Side-chain replacements in a minibinder against a SAM-dependent methyltransferase

The target is a SAM-dependent methyltransferase from Euryarchaeota.

Target sequence: MEEQPDVITAIQCHHYLSREDRAKATAVCYNLLKEGGVYITFENIRPLTEEGIILGKRYWHNFQVVHGRTEEEIEENLKRFDTEYFPITVEEHLKLLRETGFRTVELFWYSYMQAGFYCIK

Starting binder sequence: MRFEDLGRLPPGRYLVYMFLDDGRVVVAPVRVDDDGRVVPDPSSPYTQEEIRELFDRVEGMILVFYRDSISPDDVERIIDFILDLYGFR

Predicted structure:
């Protein structure tokens, strides 16, 4: 590892991982970065309550309609929640990122089903 | 999202980890030039056509970006790229 990256961006990757594997993958990214390097991750998150999940799926449905997906495509996508990917809450994300060692951890974007996190090593 | 959309990222060298719909992880070194053209790095084991075909199967990715310095504008471009991608989920 002669060259250290300045930015690592993880997009829609980690929500397929167990909690243990998620922590390992995050630590690898942290260790690879230069000091002052930026880590950005963007993935599905878990709303806190069953009511939150229902509302979040409705918002995500509407978002996909606006972006031109058919009802069939949207229904197939929404079925993947808790069957193919296993999101964690925003609070769990923030805890994991801080515990990994990032000195800055920010939630920069949130929908009910997705979030983006910005971190500095 | 298509392979050519990577051209919206800041110019530089990237390792693109492609998490495919069949569970494979494929890593391709690519370059984004100042004109937004996306080409394989000379060290790439894949042709541009092969990377484009793999990209059609991508469900998630890790972008590892190498540059001498990063500006706030560079970070904003990366964030905007990510937010635009999200509309396909």
């Amino acid at each position: 590892m002669e060259e250290q990256p300045d930015v690592i961006t993880a997009i829609q990757c980690h929500h397929y991982l167990s909690r243990e594997d998620r922590a390992k993958a995050t630590a690898v990214c942290y260790n690879l970065l230069k000091e002052g390097g930026v880590y950005i991750t963007f993935e599905n998150i878990r709303p806190l309550t069953e009511e939150g999940i229902i509302l979040g799926k409705r918002y995500w449905h509407n978002f996909q309609v606006v972006h031109g997906r058919t009802e069939e495509e949207i229904e197939e996508n929404l079925k993947r929640f808790d069957t193919e990917y296993f999101p964690i809450t925003v609070e769990e994300h923030l805890k994991l990122l801080r515990e990994t060692g990032f000195r800055t951890v920010e939630l920069f974007w949130y929908s009910y089903m997705q979030a983006g996190f910005y971190c500095i090593k | 999202m298509r392979f050519e959309d990577l051209g919206r990222l800041p110019p530089g060298r990237y390792l693109v980890y492609m998490f495919l719909d069949d569970g494979r992880v494929v890593v391709a070194p690519v370059r984004v030039d100042d004109d937004g053209r996306v080409v394989p790095d000379p060290s790439s084991p894949y042709t541009q056509e092969e990377i484009r075909e793999l990209f059609d199967r991508v469900e998630g990715m890790i972008l590892v970006f190498y540059r001498d310095s990063i500006s706030p504008d560079d970070v904003e471009r990366i964030i905007d790229f990510i937010l635009d991608l999200y509309g396909f989920r």

All structures and binding effects described here are computed predictions, not experimental measurements.

1. What does M61F/I78L do to the starting binder? The modelled interface deteriorates. Like the methionine before it, binder Phe61 keeps both backbone hydrogen bonding and side-chain contact with target Ile11. In the binder's third helix, Ile78 lies against target Val7, Thr9 and Ile40, whereas Leu78 reaches only Val7. Leucine's different branching may suit this patch less well, though either replacement could be responsible. The starting binder remains the working design.

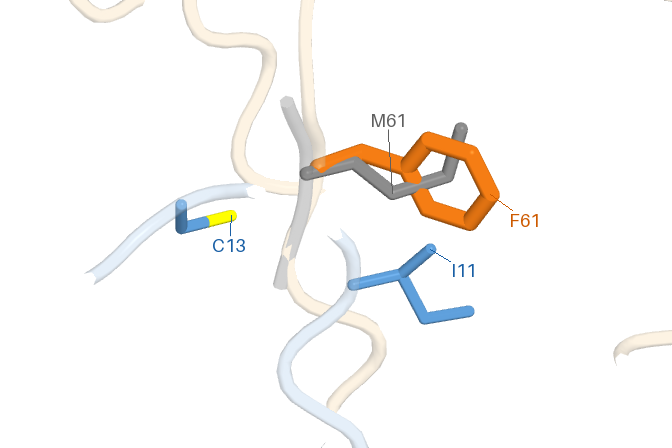
M61F beside target Ile11 and Cys13, with the old side chain gray, the new one orange and target residues blue. These views use one predicted model apiece and draw its polar contacts as dashes; only those that persist from model to model count as bonds in the text.

2. How does R67K fare, in the loop after the binder's fourth strand? It is expected to enhance affinity and becomes the working design. Lysine keeps the positive charge and the backbone hydrogen bond to target Asp6. Elsewhere, binder Phe88 gains contact with target Phe63, while binder Glu59 loses its hydrogen bond to target Tyr16. The local contacts do not explain the gain.

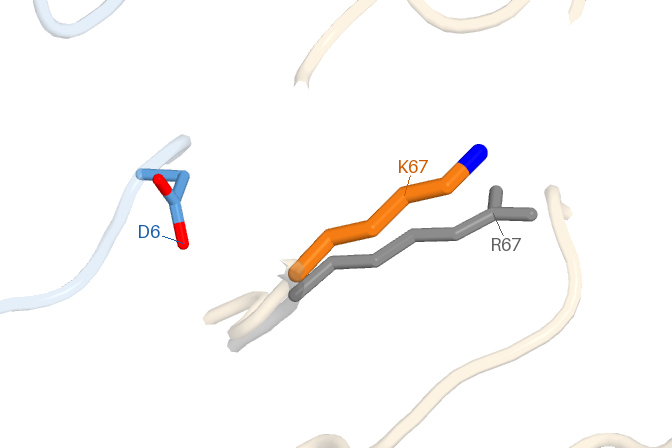
R67K beside target Asp6.

3. What happens with L83H in the third helix? The modelled interaction gets weaker, and the working design keeps leucine. His83 touches target Phe42 as well as Trp109, which Leu83 already contacts, but binder Ile78 loses target Thr9 and Ile40. A polar imidazole may be a poor match for this aromatic surface, or may disturb how the helix sits.

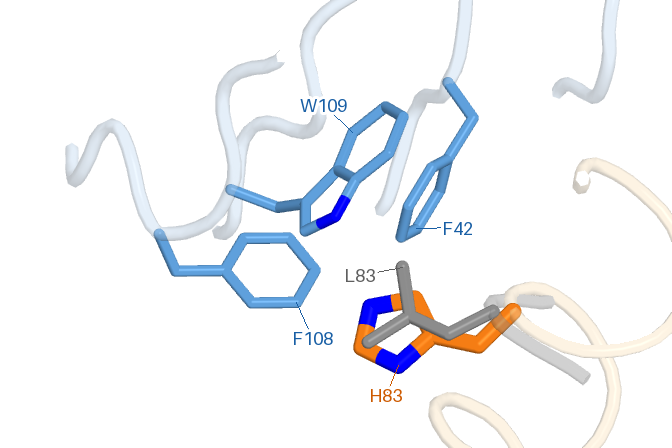
L83H among target Phe42, Phe108 and Trp109.

4. What is the effect of F19I in the binder's first strand? This mutant is inferior by the score and is set aside. Both side chains contact target Cys13, so no partner is lost. A flat aromatic ring plausibly covers the cysteine better than a smaller, branched side chain does.

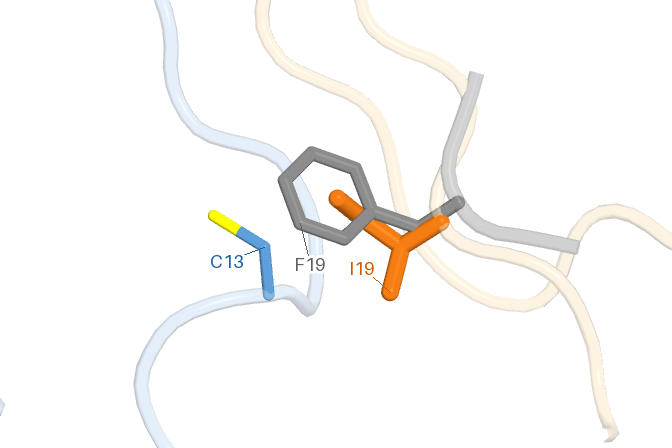
F19I next to target Cys13.

5. How does the fourth strand respond to Y66H? The modelled interface deteriorates, so tyrosine stays. Binder Tyr66 lies along target Glu3, Gln4 and Pro5. Histidine retains Glu3 and Pro5 but trades Gln4 for Met1, and binder Val64 loses target Ile8. The larger ring probably offers a better surface for this N-terminal stretch of the target.

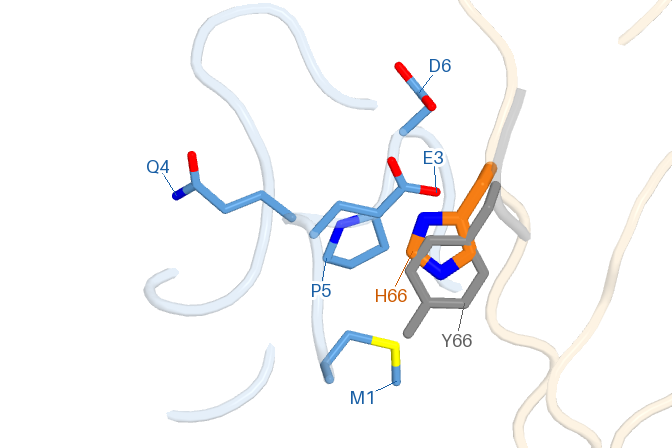
Y66H with the target segment from Met1 to Asp6.

6. What comes of G60E/V64M, both in the fourth strand? The modelled interaction gets much weaker, and neither is kept. Binder Glu60, like the glycine, only grazes target Ile11, Gln12 and Cys13, now brushing Tyr16 too. Binder Met64 retains valine's partners, target Pro5 and Ile8. However, the binder shifts position: its Met61 side chain leaves target Ile11, and its Ile78 leaves target Thr9 and Ile40. Either added bulk or the new charge could unsettle the strand.

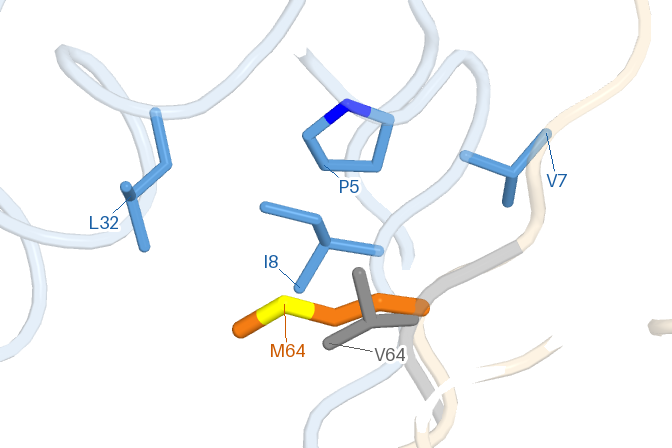
V64M near target Pro5, Val7, Ile8 and Leu32.

7. Where does R13E/M61W/I79Y lead? It is expected to reduce affinity greatly and is dropped. Reversing the charge at binder position 13 removes the salt bridge to target Glu3, leaving no steady contact. Binder Trp61 still meets target Ile11 and binder Tyr79 still meets target Phe108, but binder Ile78 loses target Thr9 and Ile40. The broken charge pair is a plausible cost, although the bulky rings may contribute.

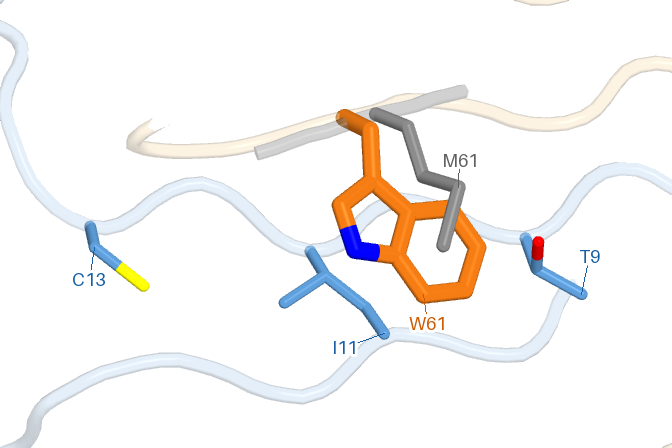
M61W beside target Thr9, Ile11 and Cys13.

8. What about E59Q/G87S/F88Y? The modelled interface is essentially unchanged, and the working design stays as it is. Neutral Gln59 gives up the binder's salt bridge to target Arg80. In the binder's C-terminal loop, Ser87 rests against target His67, which glycine only grazes. Binder Tyr88 keeps target Phe63 and Trp109 but loses Phe42, Trp60 and Gln114. Gains may offset losses, or these particular contacts may matter little.

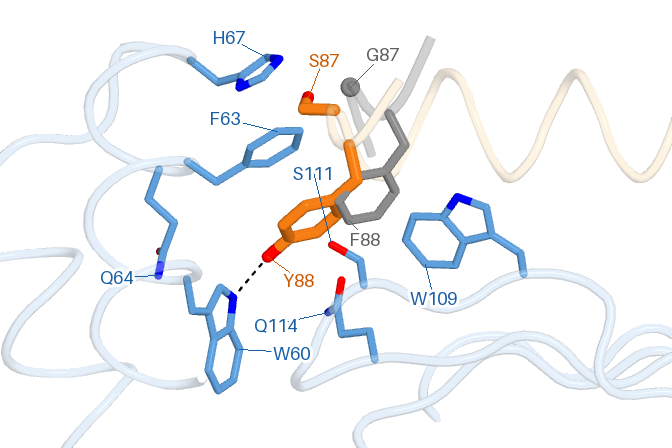
F88Y and G87S near target Trp60, Phe63, His67, Trp109 and Gln114.

9. How does V75L/L83Y play out in the third helix? The mutant is inferior by the score and is not carried forward. Binder Leu75 keeps valine's contact with target Val38 but loses Tyr118, while binder Tyr83 adds target Phe108 to Trp109. Despite new hydrogen bonds elsewhere, binder Ile78 loses target Thr9 and Ile40, and binder Phe88 loses target Phe63. The larger side chains may keep the helix from seating closely.

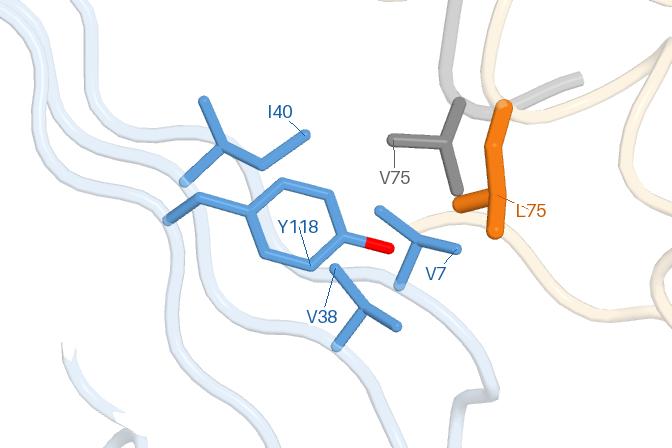
V75L among target Val7, Val38, Ile40 and Tyr118.

10. What follows from F65W/I78V? The modelled interface deteriorates sharply, and both are discarded. Binder Phe65 pairs its backbone with target Asp6 and Val7, but Trp65 pairs with Thr9 instead. Binder position 78 moves from target Thr9 and Ile40 to Ile11 and Phe42, and binder Met61 loses its hold on target Ile11. The binder has slid along the target strand, perhaps because the larger ring, the shorter helix side chain or both no longer fit the original register.

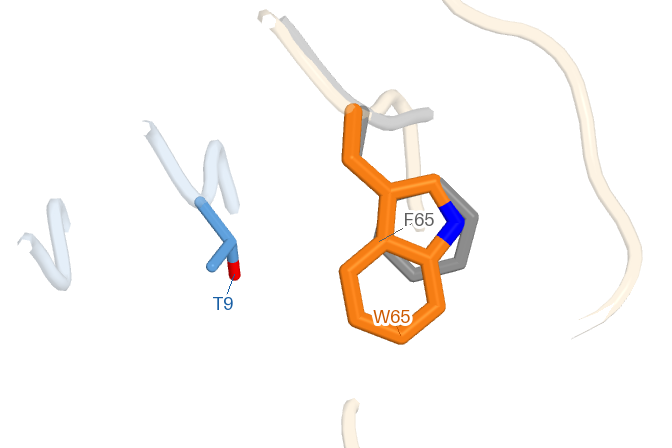
F65W near target Thr9, with the old binder laid onto the new pose.

11. What does F19M/L63F/I78L bring? A large reduction in affinity is expected, so the working design stands. Binder Met19 still touches target Cys13. Binder Phe63 keeps its backbone pairing with target Thr9 and adds side-chain contact with Thr9 and Ile11, while binder Met61's side chain loses Ile11, suggesting competition for space. As in mutant 1, binder Leu78 touches only target Val7, giving up Thr9 and Ile40. No single cause can be isolated.

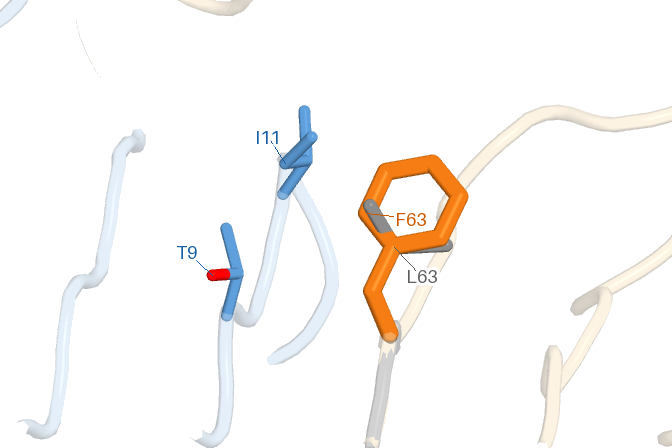
L63F beside target Thr9 and Ile11.

12. How does Y66L/K67R compare? The modelled interaction gets weaker, and the pair is rejected. Binder Leu66 touches only target Met1, abandoning tyrosine's contacts with Glu3, Gln4 and Pro5. Binder Arg67 lacks the backbone hydrogen bond to target Asp6, although binder Ser69 now makes one. The result fits the earlier preferences for tyrosine and lysine, so both replacements may contribute.

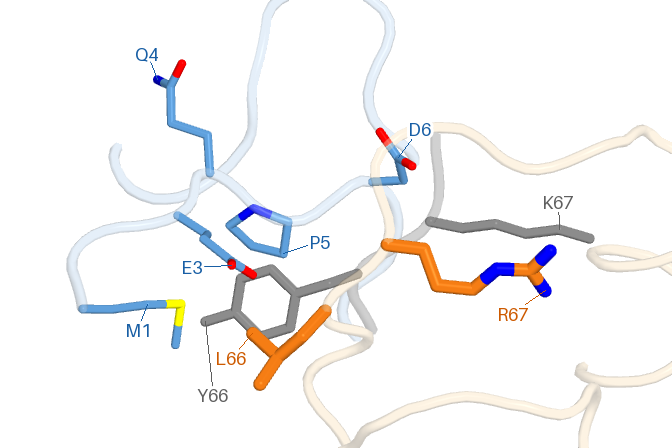
Y66L and K67R along target Met1 to Asp6.

13. What is the result of F19V/G60Y? This mutant is far inferior by the score and goes no further. Binder Val19 loses target Cys13 and finds no steady partner, probably because it is too short. Binder Tyr60 makes firmer contact with target Ile11 than glycine does, yet binder Ile78 loses target Ile40. Together with mutant 6, this hints that position 60 has little room, though it is never changed alone.

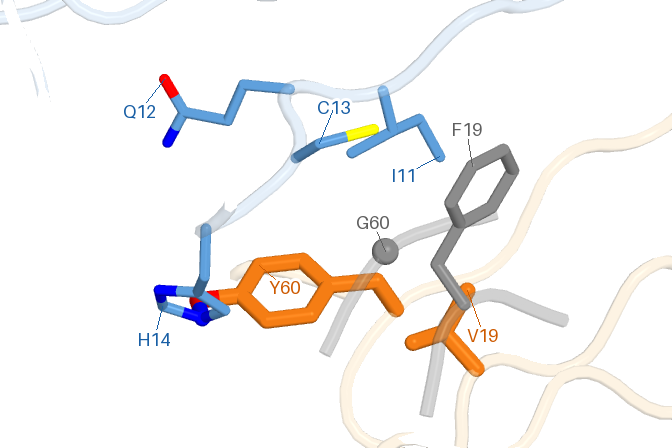
G60Y and F19V near target Ile11, Gln12, Cys13 and His14.

14. How does the binder take F19K/M61H/I70R? The modelled interface deteriorates, and none is retained. Binder Lys19 leaves target Cys13 and only brushes Tyr16. Binder His61 preserves the backbone pairing with target Ile11 but not the side-chain contact. In the binder loop, Arg70 trades isoleucine's contacts with target Asp6 and Val7 for a hydrogen bond to the backbone of Gly36. These polar side chains seem to compensate poorly for the lost nonpolar contact.

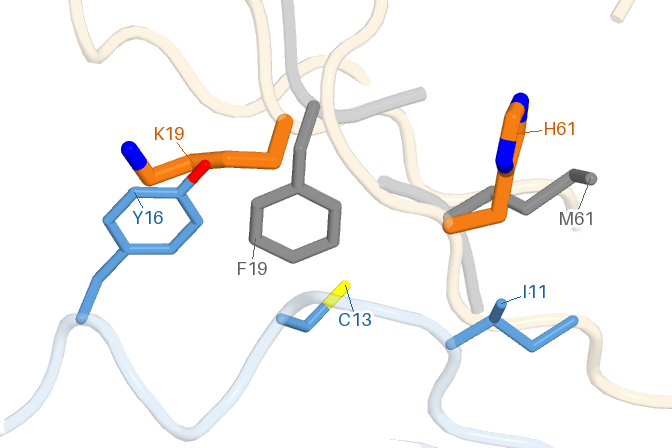
M61H and F19K near target Ile11, Cys13 and Tyr16.

15. What does F19L/K67R change? It is expected to reduce affinity, leaving the working design in place. Binder Leu19 contacts target Tyr16 instead of Cys13, while binder Arg67 keeps the backbone hydrogen bond to target Asp6. Because K67R undoes the favorable replacement of mutant 2, the loss cannot be assigned to leucine alone.

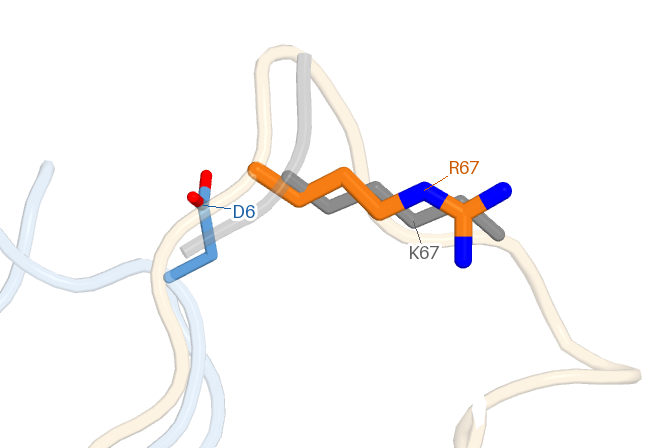
K67R beside target Asp6.

16. What happens with I79K/G87A? The modelled interaction gets stronger, and both enter the working design. Binder Lys79 keeps isoleucine's contact with target Phe108 and adds Tyr118; lysine's long chain and terminal charge can both sit favorably against aromatic rings. Binder Ala87 rests against target Trp109, whereas glycine only skims Phe63 and His67. Binder Leu63, Phe81 and Leu83 also gain side-chain contact with target Thr9, Ile11 and Phe108, respectively. This suggests a better-seated helix, to which either replacement may contribute.

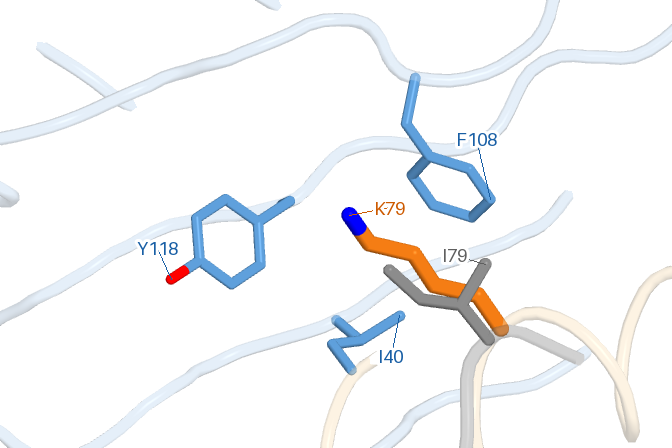
I79K near target Ile40, Phe108 and Tyr118.

17. What does Y86F do at the end of the third helix? The modelled interaction is about as strong as before, so the working design keeps tyrosine. Either ring contacts target Ile11, Gln12 and Phe42, and the backbone hydrogen bond to target Gln114 persists. The hydroxyl apparently adds little.

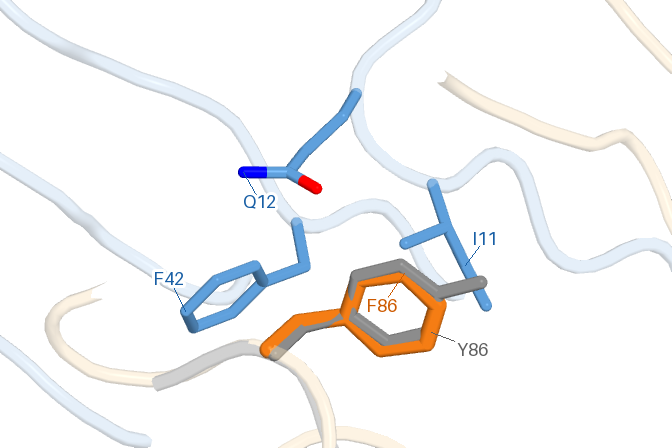
Y86F among target Ile11, Gln12 and Phe42.

18. How does L63Y/F88L/R89H fare? The mutant is inferior by the score and is not adopted. Binder Tyr63 reaches target Ile11, while binder Met61 and Phe81 lose side-chain contact with it, echoing the apparent crowding in mutant 11. Binder Leu88 retains most of phenylalanine's partners but loses target Ser111. At binder position 89, a backbone hydrogen bond to target Gln114 gives way to one with Arg69, plus contact with target Phe63. The individual effects cannot be separated.

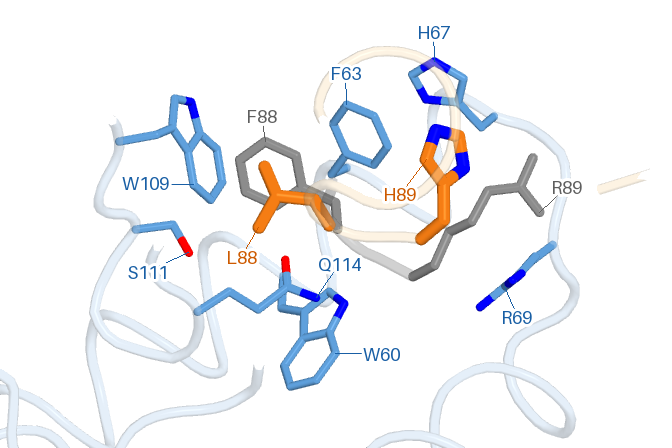
F88L and R89H near target Trp60, Phe63, Arg69, Trp109, Ser111 and Gln114.

19. What is the effect of V64L/I70V/Y86F? The modelled interface improves, and this becomes the working design. Binder Leu64 keeps target Pro5 and Ile8, binder Val70 keeps target Asp6 and Val7, and binder Phe86 loses target Gln12 while holding its other partners. Since Y86F alone makes little difference, the gain probably involves the other replacements. No new partner explains it, though a subtly better fit might.

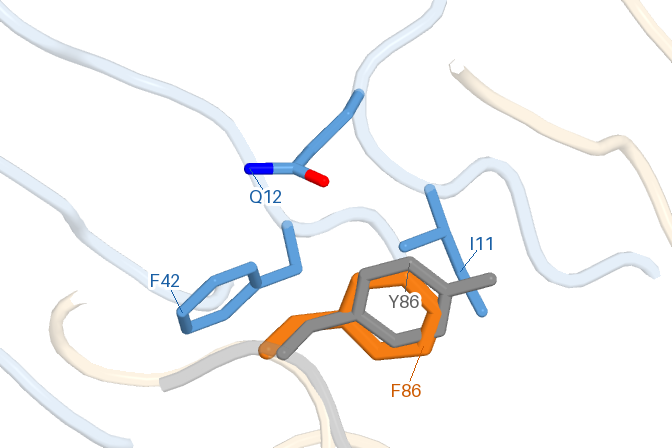
Y86F beside target Ile11, Gln12 and Phe42.

The best design overall carries V64L/R67K/I70V/I79K/Y86F/G87A. It is far superior to the start by the score, and its interface is predicted with confidence.

Final binder sequence: MRFEDLGRLPPGRYLVYMFLDDGRVVVAPVRVDDDGRVVPDPSSPYTQEEIRELFDRVEGMILLFYKDSVSPDDVERIKDFILDLFAFR

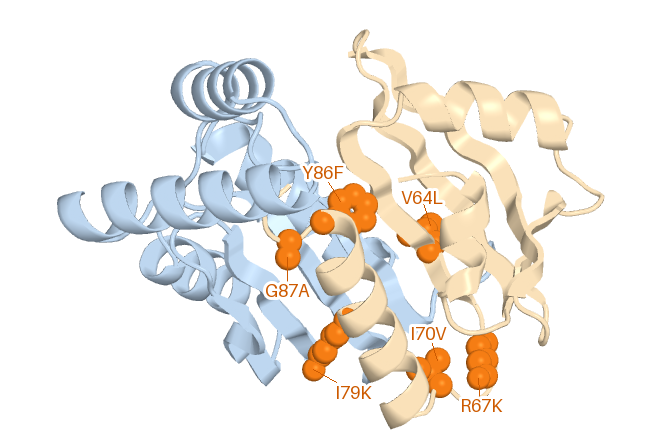
The final complex, with the target pale blue, the binder pale orange and side chains that differ from the start shown as orange spheres.

The predictions favor a binder strand that pairs in register with the target strand from Asp6 to Ile11, through the backbones of binder Met61, Leu63 and Phe65. Around that pairing, they favor binder Leu64 against target Pro5 and Ile8, Tyr66 along target Glu3 to Pro5, and Phe19 over target Cys13. The binder loop does well with Lys67 and a small nonpolar residue at 70. Binder Arg13 pairs with target Glu3, while the salt bridge from binder Glu59 to target Arg80 may be dispensable.

On the binder's helix and tail, the predictions favor Ile78 against target Thr9 and Ile40, Lys79 across target Phe108 and Tyr118, and nonpolar Leu83 and Ala87 at target Trp109. Either phenylalanine or tyrosine suits binder position 86, and binder Phe88 nestles among the target's aromatic rings.

Best avoided are histidine at binder position 66 or 83 and isoleucine at 19. With less certainty, because they appear only in combinations, the predictions also disfavor other substitutes for Phe19, any side chain at 60, rings at 61 or 63, tryptophan at 65, a negative charge at 13 and replacements of Ile78.